The target is an ASCH domain-containing protein from unclassified Chloroflexota.

Target sequence: MAEAIVSPDGKLQITRHSIVYPTMGPKSVQGALKNLSTAPVSAEIVVEFYDEPGTPLGQSTGVFKDIAPGEIRLFDLWAERLPNMYEVESHKIISLRTIA

Starting antibody Fv, numbered sequentially along each chain: VH: EVQLQQSGAELVRPGASVKLSCTASGFTSTYYYTHWVKQRPEQGLEWIGRIFAYFGRTEYDPSFQGKATITADTSSNTAYLELSSLTSEDTAVYYCTREDFVEGPYLEYWGQGTSVTVSS VL: DIQMTQSPASLSASVGETVTITCRASGNIDNELAWYQQKQGKSPQLLVYNADDLADGVPSRFSGSGSGTQYSLKINSLQPEDFGSYYCQHYYDGPPYTFGGGTKLEVK

This is the structural model for those sequences.
């Protein structure tokens, strides 16, 4: 289980994120996003994927609108449209931010 | 209360298929993986695979590829395990179990188990 | 895939004794390990998660410890209800989430 990640403004938290190796389809990062604030916020998450040596293979971006105070939203960000997507071995959340 | 209710015992012949069910009730969260676990007589636990019906994703231990098929019906809150081309090695108790996706991938809730006996 | 080696396979002990069961992972699992108890004829029950966190309702005589590739379950002052089988399971990174081979704890 990866460590929790908090957005720079303190309003958003990713409480769980892990890479998933499905039998069919591209690998993905699944996780949970929580609105820590007292008002609805929208979020952007960017995940970067790496091969076994740690070479960046590309990014996936998720946008999640109107997350209610205290609400947990699940995300499943796919490693698709990457030229070497079957080489994906690890990930990193490289951005978590509120958006308009 | 929170419950995973599994289908009844199965007595089947070699070469047949069987489909086991696991119905959940009393859960307040919708964010669960349902896992299936095999336990042969007097032996340990073997992880078969899991399904996250919310995302439509399934994953299997490589040793169960082609043997096991896991599906779910979200309208009935039921997960299924289908075992194909049965042999004596498939004689076991099969457990369904759930992880709360938000809490973590450890297996907090377990069904009562379904006994499958493959005999000629 | 990460392999779990659990020892001992069986263990005899008396009520009141303290026992330790170990699991070794073939690679680092970063404390992503659970312990389960299975009493004869029953489903497994979660005891410990994340290596050292007790599940709700589990008596404090149970404790988990370890890091990296080496993990232990300790049972202080065994009670009659503690006899049965114990399994570790890793859930590091992604599946498969393999179990250890189990430890059968029997009354001496």

All structures and binding effects here are computed predictions, not measurements.

## Variant 1: CDR-H1

What happens on mutating heavy-chain serine 29 to leucine?

Prediction: The mutation is expected to hurt binding. A small polar side chain becomes larger and hydrophobic, but neither antibody can be placed reliably on the target, so contacts offer no explanation. The starting design remains the baseline, the best design so far.

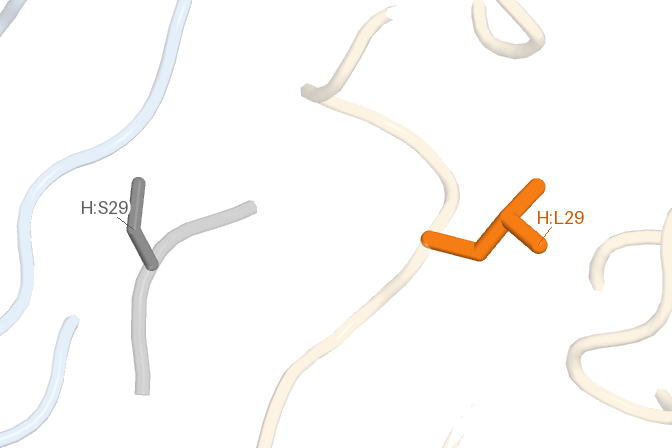
Heavy-chain serine 29 to leucine, with no target residue near enough to draw; close-ups show old side chains in gray, new ones in orange and target residues in blue. Dashes in these pictures mark polar contacts in a single prediction; a bond that most other predictions lack is treated as absent in the text.

## Variant 2: CDR-L3

What about light-chain glycine 94 to arginine with proline 95 to leucine?

Prediction: This pair is expected to help. A credible binding arrangement emerges, in which light-chain Arg94 lies against target Tyr21, hydrogen-bonds to it and to the backbone of target Glu89, and forms a salt bridge with Glu89. Light-chain Leu95 has no consistent partner, though removing proline may let the loop change shape. Either mutation could be responsible, and both enter the baseline.

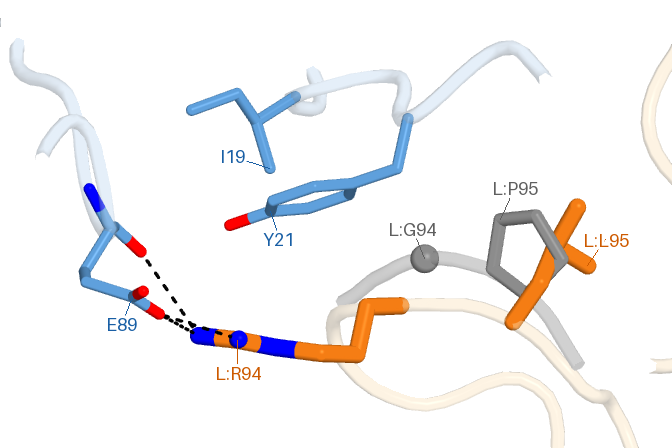
Light-chain glycine 94 to arginine and proline 95 to leucine, with target Ile19, Tyr21 and Glu89.

## Variant 3: CDR-H3

How does the antibody fare with heavy-chain aspartate 100 to leucine and phenylalanine 101 to leucine?

Prediction: These are expected to hurt badly. In the baseline, heavy-chain Asp100 only grazes target Arg16, while its neighbor Phe101 bonds to Arg16 through its backbone and rests against target Arg16, Gln30, Gly31 and Leu74. The variant has no dependable placement. Losing an acid near an arginine, a broad ring, or both may be the cause.

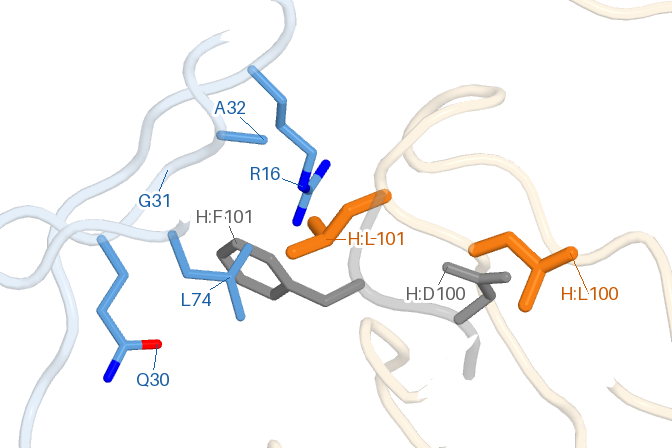
Heavy-chain aspartate 100 to leucine and phenylalanine 101 to leucine, with target Arg16, Gln30 and Leu74.

## Variant 4: CDR-H1 and CDR-H3

What follows from heavy-chain tyrosine 33 to phenylalanine plus phenylalanine 101 to aspartate?

Prediction: Binding is expected to stay about the same, and the baseline is kept. Without its hydroxyl, heavy-chain residue 33 trades a hydrogen bond to target Gln30 for packing against Gln30 and Asp76. Heavy-chain Asp101 leaves the old ring's partners for target Ile72. The antibody shifts, and a new backbone hydrogen bond between heavy-chain Tyr31 and target Leu74 may help offset the losses.

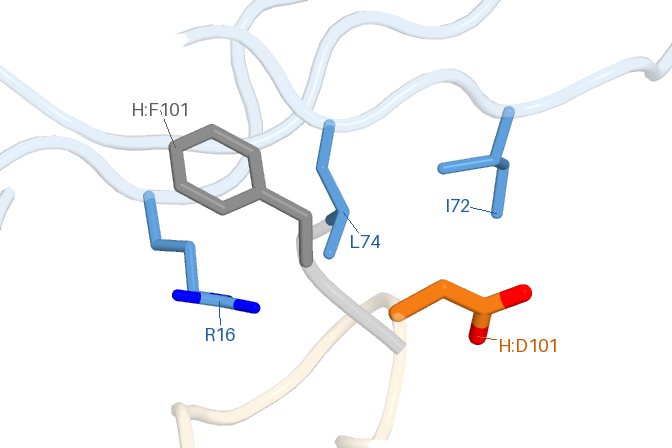
Heavy-chain phenylalanine 101 to aspartate, with target Arg16, Ile72 and Leu74.

## Variant 5: CDR-H2 and CDR-H3

What is the effect of heavy-chain tyrosine 54 to arginine and aspartate 100 to arginine?

Prediction: Together they are expected to hurt. Heavy-chain Tyr54 leans on target Leu74 in the baseline, and heavy-chain Asp100 brushes target Arg16, but the variant's position is uncertain. Repulsion from Arg16 is one possible reason, and loss of the ring is another. Neither mutation is kept.

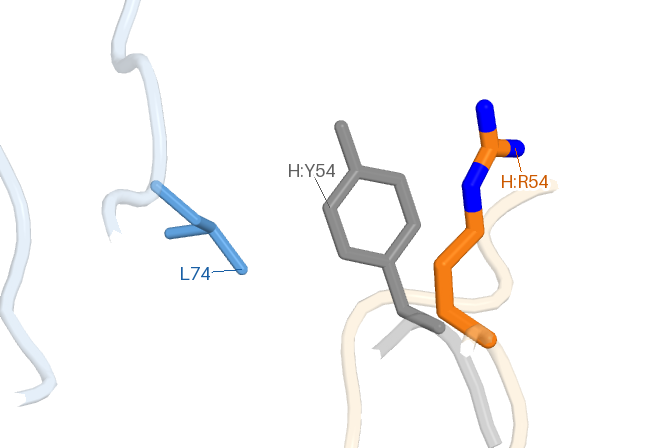
Heavy-chain tyrosine 54 to arginine, with target Leu74.

## Variant 6: CDR-H2 and CDR-L3

What if heavy-chain phenylalanine 52 to leucine and phenylalanine 55 to leucine accompany light-chain aspartate 93 to asparagine?

Prediction: The combination is expected to help greatly, and becomes the baseline. Heavy-chain Leu52 keeps the contact with target Leu74, while heavy-chain Leu55 keeps target Asp76 but gives up Gln30, Leu74 and Phe75. Light-chain residue 93, which only skimmed target Ile19, now packs against target Tyr21 and pairs with its backbone.

The antibody also shifts, so that heavy-chain Tyr31 meets target Arg73 and the backbone of Leu74. Smaller side chains may let it settle along this strand, although no mutation can be credited alone.

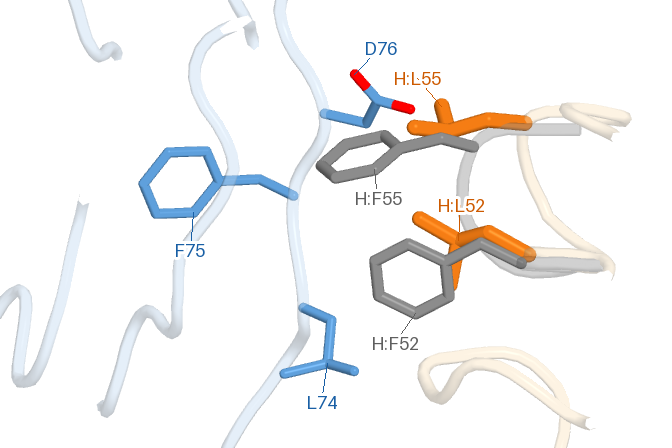
Heavy-chain phenylalanine 52 to leucine and phenylalanine 55 to leucine, with target Leu74, Phe75 and Asp76.

## Variant 7: CDR-H1 and CDR-L3

How do heavy-chain tyrosine 31 to threonine and light-chain arginine 94 to glutamine affect binding?

Prediction: They are expected to hurt, so the baseline stands. Heavy-chain Thr31 retains target Arg73 and the backbone bond to Leu74 but no longer reaches Glu71. Light-chain Gln94 still touches target Tyr21, now without a charge. Heavy-chain Glu99 also loses target Leu74, and heavy-chain Asp100 its backbone bond to target Arg16. Shorter reach at 31 or lost charge at 94 could be responsible.

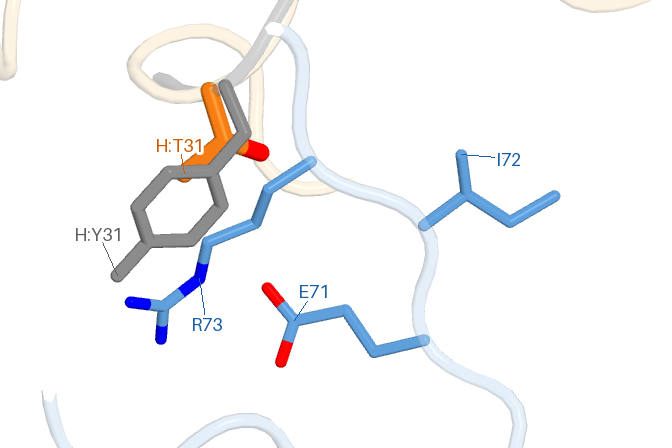
Heavy-chain tyrosine 31 to threonine, with target Glu71, Ile72 and Arg73.

## Variant 8: CDR-H2, CDR-H3 and CDR-L3

What comes of heavy-chain leucine 55 to tyrosine and glutamate 103 to leucine, with light-chain arginine 94 to isoleucine?

Prediction: This set is expected to hurt severely. The mutated positions keep their respective target partners: Asp76, Arg16 (faintly) and Tyr21. The cost may be indirect, since heavy-chain Glu59 loses its hydrogen bonds to target Thr23 and ends up near the similarly negative Asp76. Heavy-chain Tyr54 also loses its bond to the backbone of target Leu74. The set is dropped.

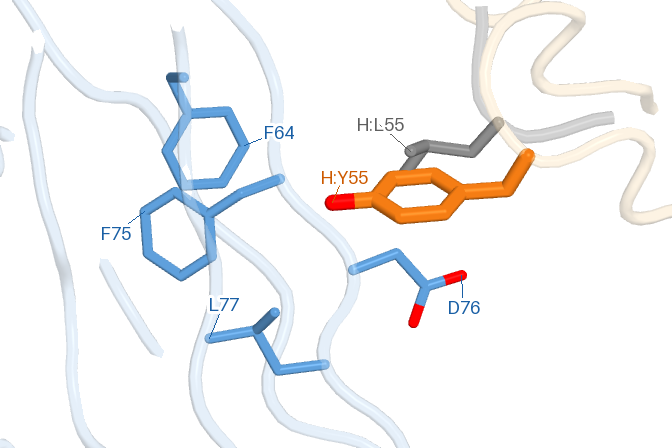
Heavy-chain leucine 55 to tyrosine, with target Phe64, Phe75, Asp76 and Leu77.

## Variant 9: CDR-H2

What does heavy-chain arginine 57 to valine do alone?

Prediction: It is expected to hurt a great deal and is not kept. Heavy-chain Arg57 lies against target Trp78, whereas the valine variant finds no convincing fit. Arginine's long chain and flat, charged tip suit an aromatic ring, and a short, branched hydrophobe probably cannot stand in for them.

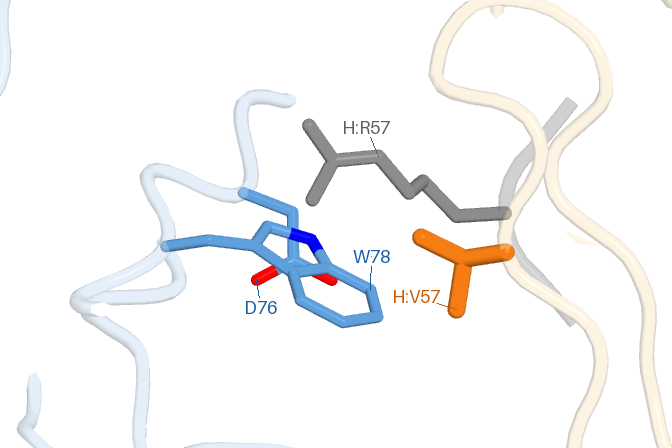
Heavy-chain arginine 57 to valine, with target Asp76 and Trp78.

## Variant 10: CDR-H1

How does heavy-chain tyrosine 32 to phenylalanine compare with the baseline?

Prediction: Removing this hydroxyl is expected to hurt sharply. Heavy-chain Tyr32 hydrogen-bonds to the backbone of target Ile72 and touches Leu74, but phenylalanine holds no lasting contact. Next door, heavy-chain Tyr31 bonds to target Ile72 instead, abandoning Arg73 and its backbone pairing with Leu74. The hydroxyl seems to help align the loop on the strand, and tyrosine stays.

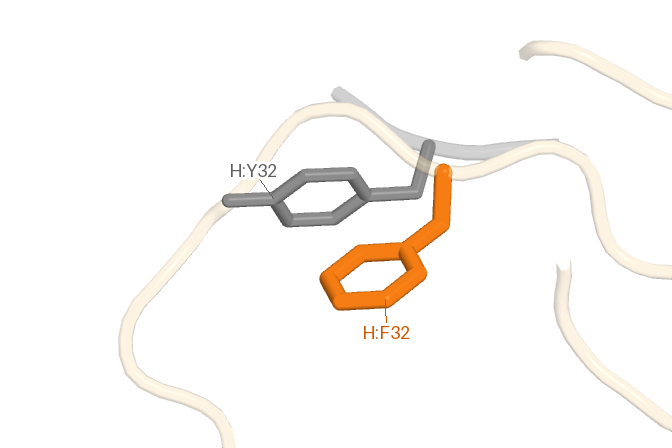
Heavy-chain tyrosine 32 to phenylalanine, with no target residue near enough to draw.

## Variant 11: CDR-H2 and CDR-L3

What results from heavy-chain leucine 52 to histidine and arginine 57 to leucine, plus light-chain leucine 95 to serine?

Prediction: Taken together, they are expected to hurt greatly, and none is retained. In the baseline, heavy-chain Leu52 and Arg57 meet target Leu74 and Trp78, respectively. Light-chain Leu95 by now sits against target Val20 and Pro22 and pairs with the backbone of Tyr21. The variant cannot be positioned with confidence. Polar replacements may suit the leucines' hydrophobic partners poorly, but variant 9 suggests that losing Arg57 could be enough.

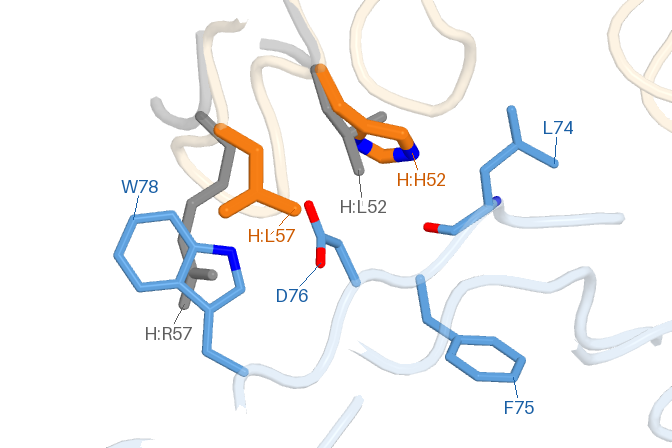
Heavy-chain leucine 52 to histidine and arginine 57 to leucine, with target Leu74, Phe75, Asp76 and Trp78.

## Variant 12: CDR-H1 and CDR-H2

What about heavy-chain threonine 34 to isoleucine with arginine 50 to lysine?

Prediction: These mutations are expected to help, and both join the baseline. Heavy-chain residue 34 has no stable target contact in either form, and heavy-chain Lys50 hydrogen-bonds to target Gln30 as arginine did. Heavy-chain Tyr54 gains packing against target Arg73, perhaps through a subtle loop adjustment. The mutated residues' own contacts do not explain the gain.

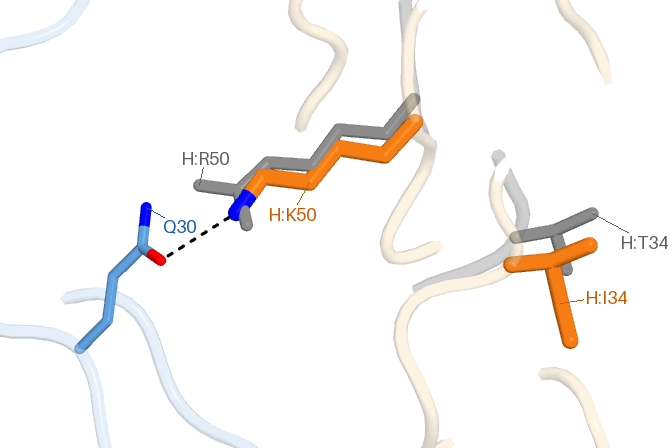
Heavy-chain threonine 34 to isoleucine and arginine 50 to lysine, with target Gln30.

## Variant 13: CDR-H1

What happens with heavy-chain tyrosine 31 to glycine and tyrosine 33 to threonine?

Prediction: The pair is expected to hurt badly, leaving the baseline unchanged. Heavy-chain Tyr31 engages target Glu71, Arg73 and the Leu74 backbone, while heavy-chain Tyr33 covers target Gln30 and Leu74 and hydrogen-bonds to Asp76. Both replacements merely graze Leu74, with glycine also brushing target Ile72. New contacts, including a salt bridge from heavy-chain Arg57 to target Asp76, apparently cannot make up for the rings.

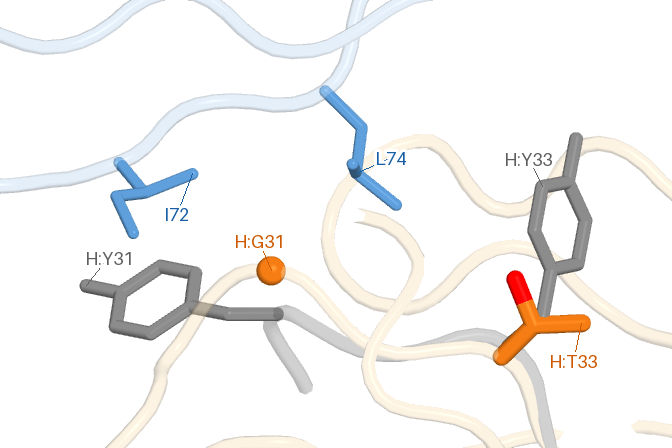
Heavy-chain tyrosine 31 to glycine and tyrosine 33 to threonine, with target Ile72 and Leu74.

## Variant 14: CDR-L3

How does binding respond to light-chain arginine 94 to lysine?

Prediction: Lysine is expected to help and enters the baseline. It preserves the positive charge and the packing against target Tyr21, while heavy-chain Glu59 loses a hydrogen bond to the backbone of target Thr23. These contacts leave the improvement unexplained.

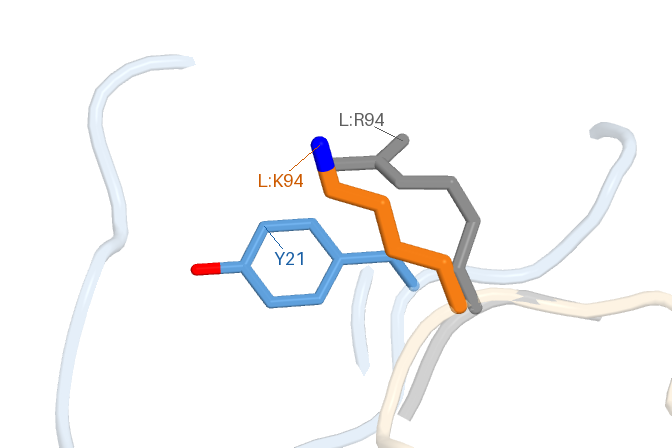
Light-chain arginine 94 to lysine, with target Tyr21.

## Variant 15: CDR-H1 and CDR-H2

What follows from heavy-chain tyrosine 31 to tryptophan with lysine 50 to arginine?

Prediction: This variant is expected to hurt severely and is set aside. Heavy-chain Trp31 still touches target Arg73 but loses the hydrogen bond to it, the Glu71 contact and the backbone pairing with Leu74. Heavy-chain residue 50 keeps its bond to target Gln30. The bulkier ring may fit the strand poorly, though restoring arginine undoes part of variant 12 and could contribute.

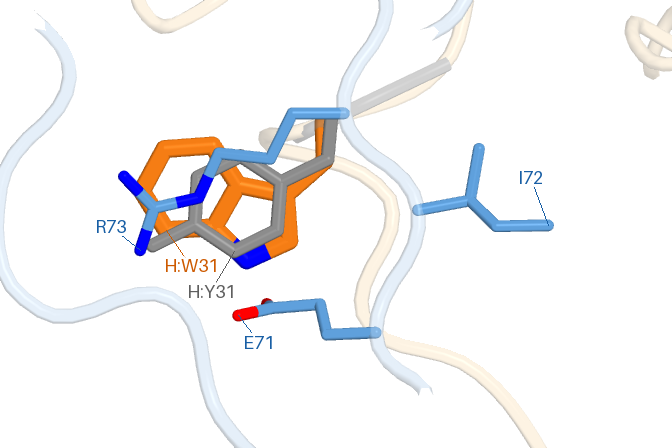
Heavy-chain tyrosine 31 to tryptophan, with target Glu71, Ile72 and Arg73.

## The resulting design

Variant 14 is the best overall, with far better predicted binding than the start. It carries heavy-chain Ile34, Lys50, Leu52 and Leu55, and light-chain Asn93, Lys94 and Leu95.

Final sequence: VH: EVQLQQSGAELVRPGASVKLSCTASGFTSTYYYIHWVKQRPEQGLEWIGKILAYLGRTEYDPSFQGKATITADTSSNTAYLELSSLTSEDTAVYYCTREDFVEGPYLEYWGQGTSVTVSS VL: DIQMTQSPASLSASVGETVTITCRASGNIDNELAWYQQKQGKSPQLLVYNADDLADGVPSRFSGSGSGTQYSLKINSLQPEDFGSYYCQHYYNKLPYTFGGGTKLEVK

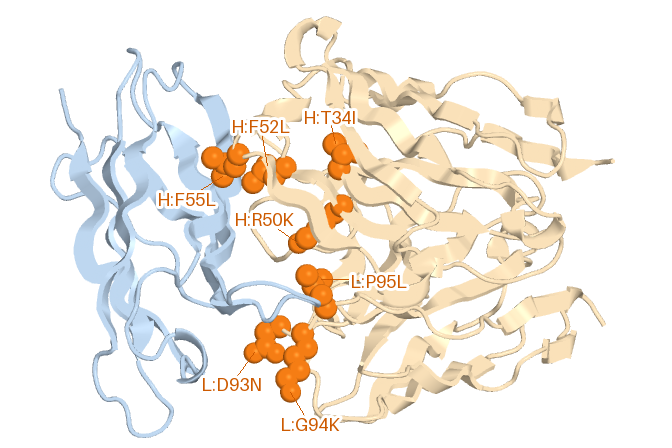
The whole final complex, with the target in pale blue, the antibody in pale orange and side chains that differ from the start as orange spheres.

## What this target wants

The predictions favor a binder that grips the target strand from Glu71 to Trp78, centered on Leu74. Heavy-chain tyrosines 31, 32, 33 and 54 supply rings for packing and hydroxyls for hydrogen bonding, leucines suit heavy-chain 52 and 55, and heavy-chain Arg57 reaches target Asp76 and Trp78. Heavy-chain Lys50 bonds to target Gln30, and the acidic heavy-chain Glu99 and Asp100 meet target Arg16 through a salt bridge and a backbone bond, respectively.

At target Val20 to Thr23, the favored light chain pairs its backbone with Tyr21 through a neutral Asn93 and a hydrophobic Leu95, with lysine between them.

Single mutations support heavy-chain Tyr32 and Arg57 and light-chain Lys94 most directly; the other preferences rest on combined mutations or modelled contacts. The predictions argue against removing the hydroxyl at heavy-chain 32 or putting a branched hydrophobe at 57. More tentatively, they discourage shrinking or enlarging heavy-chain Tyr31, replacing heavy-chain Asp100, and removing the charge at light-chain 94.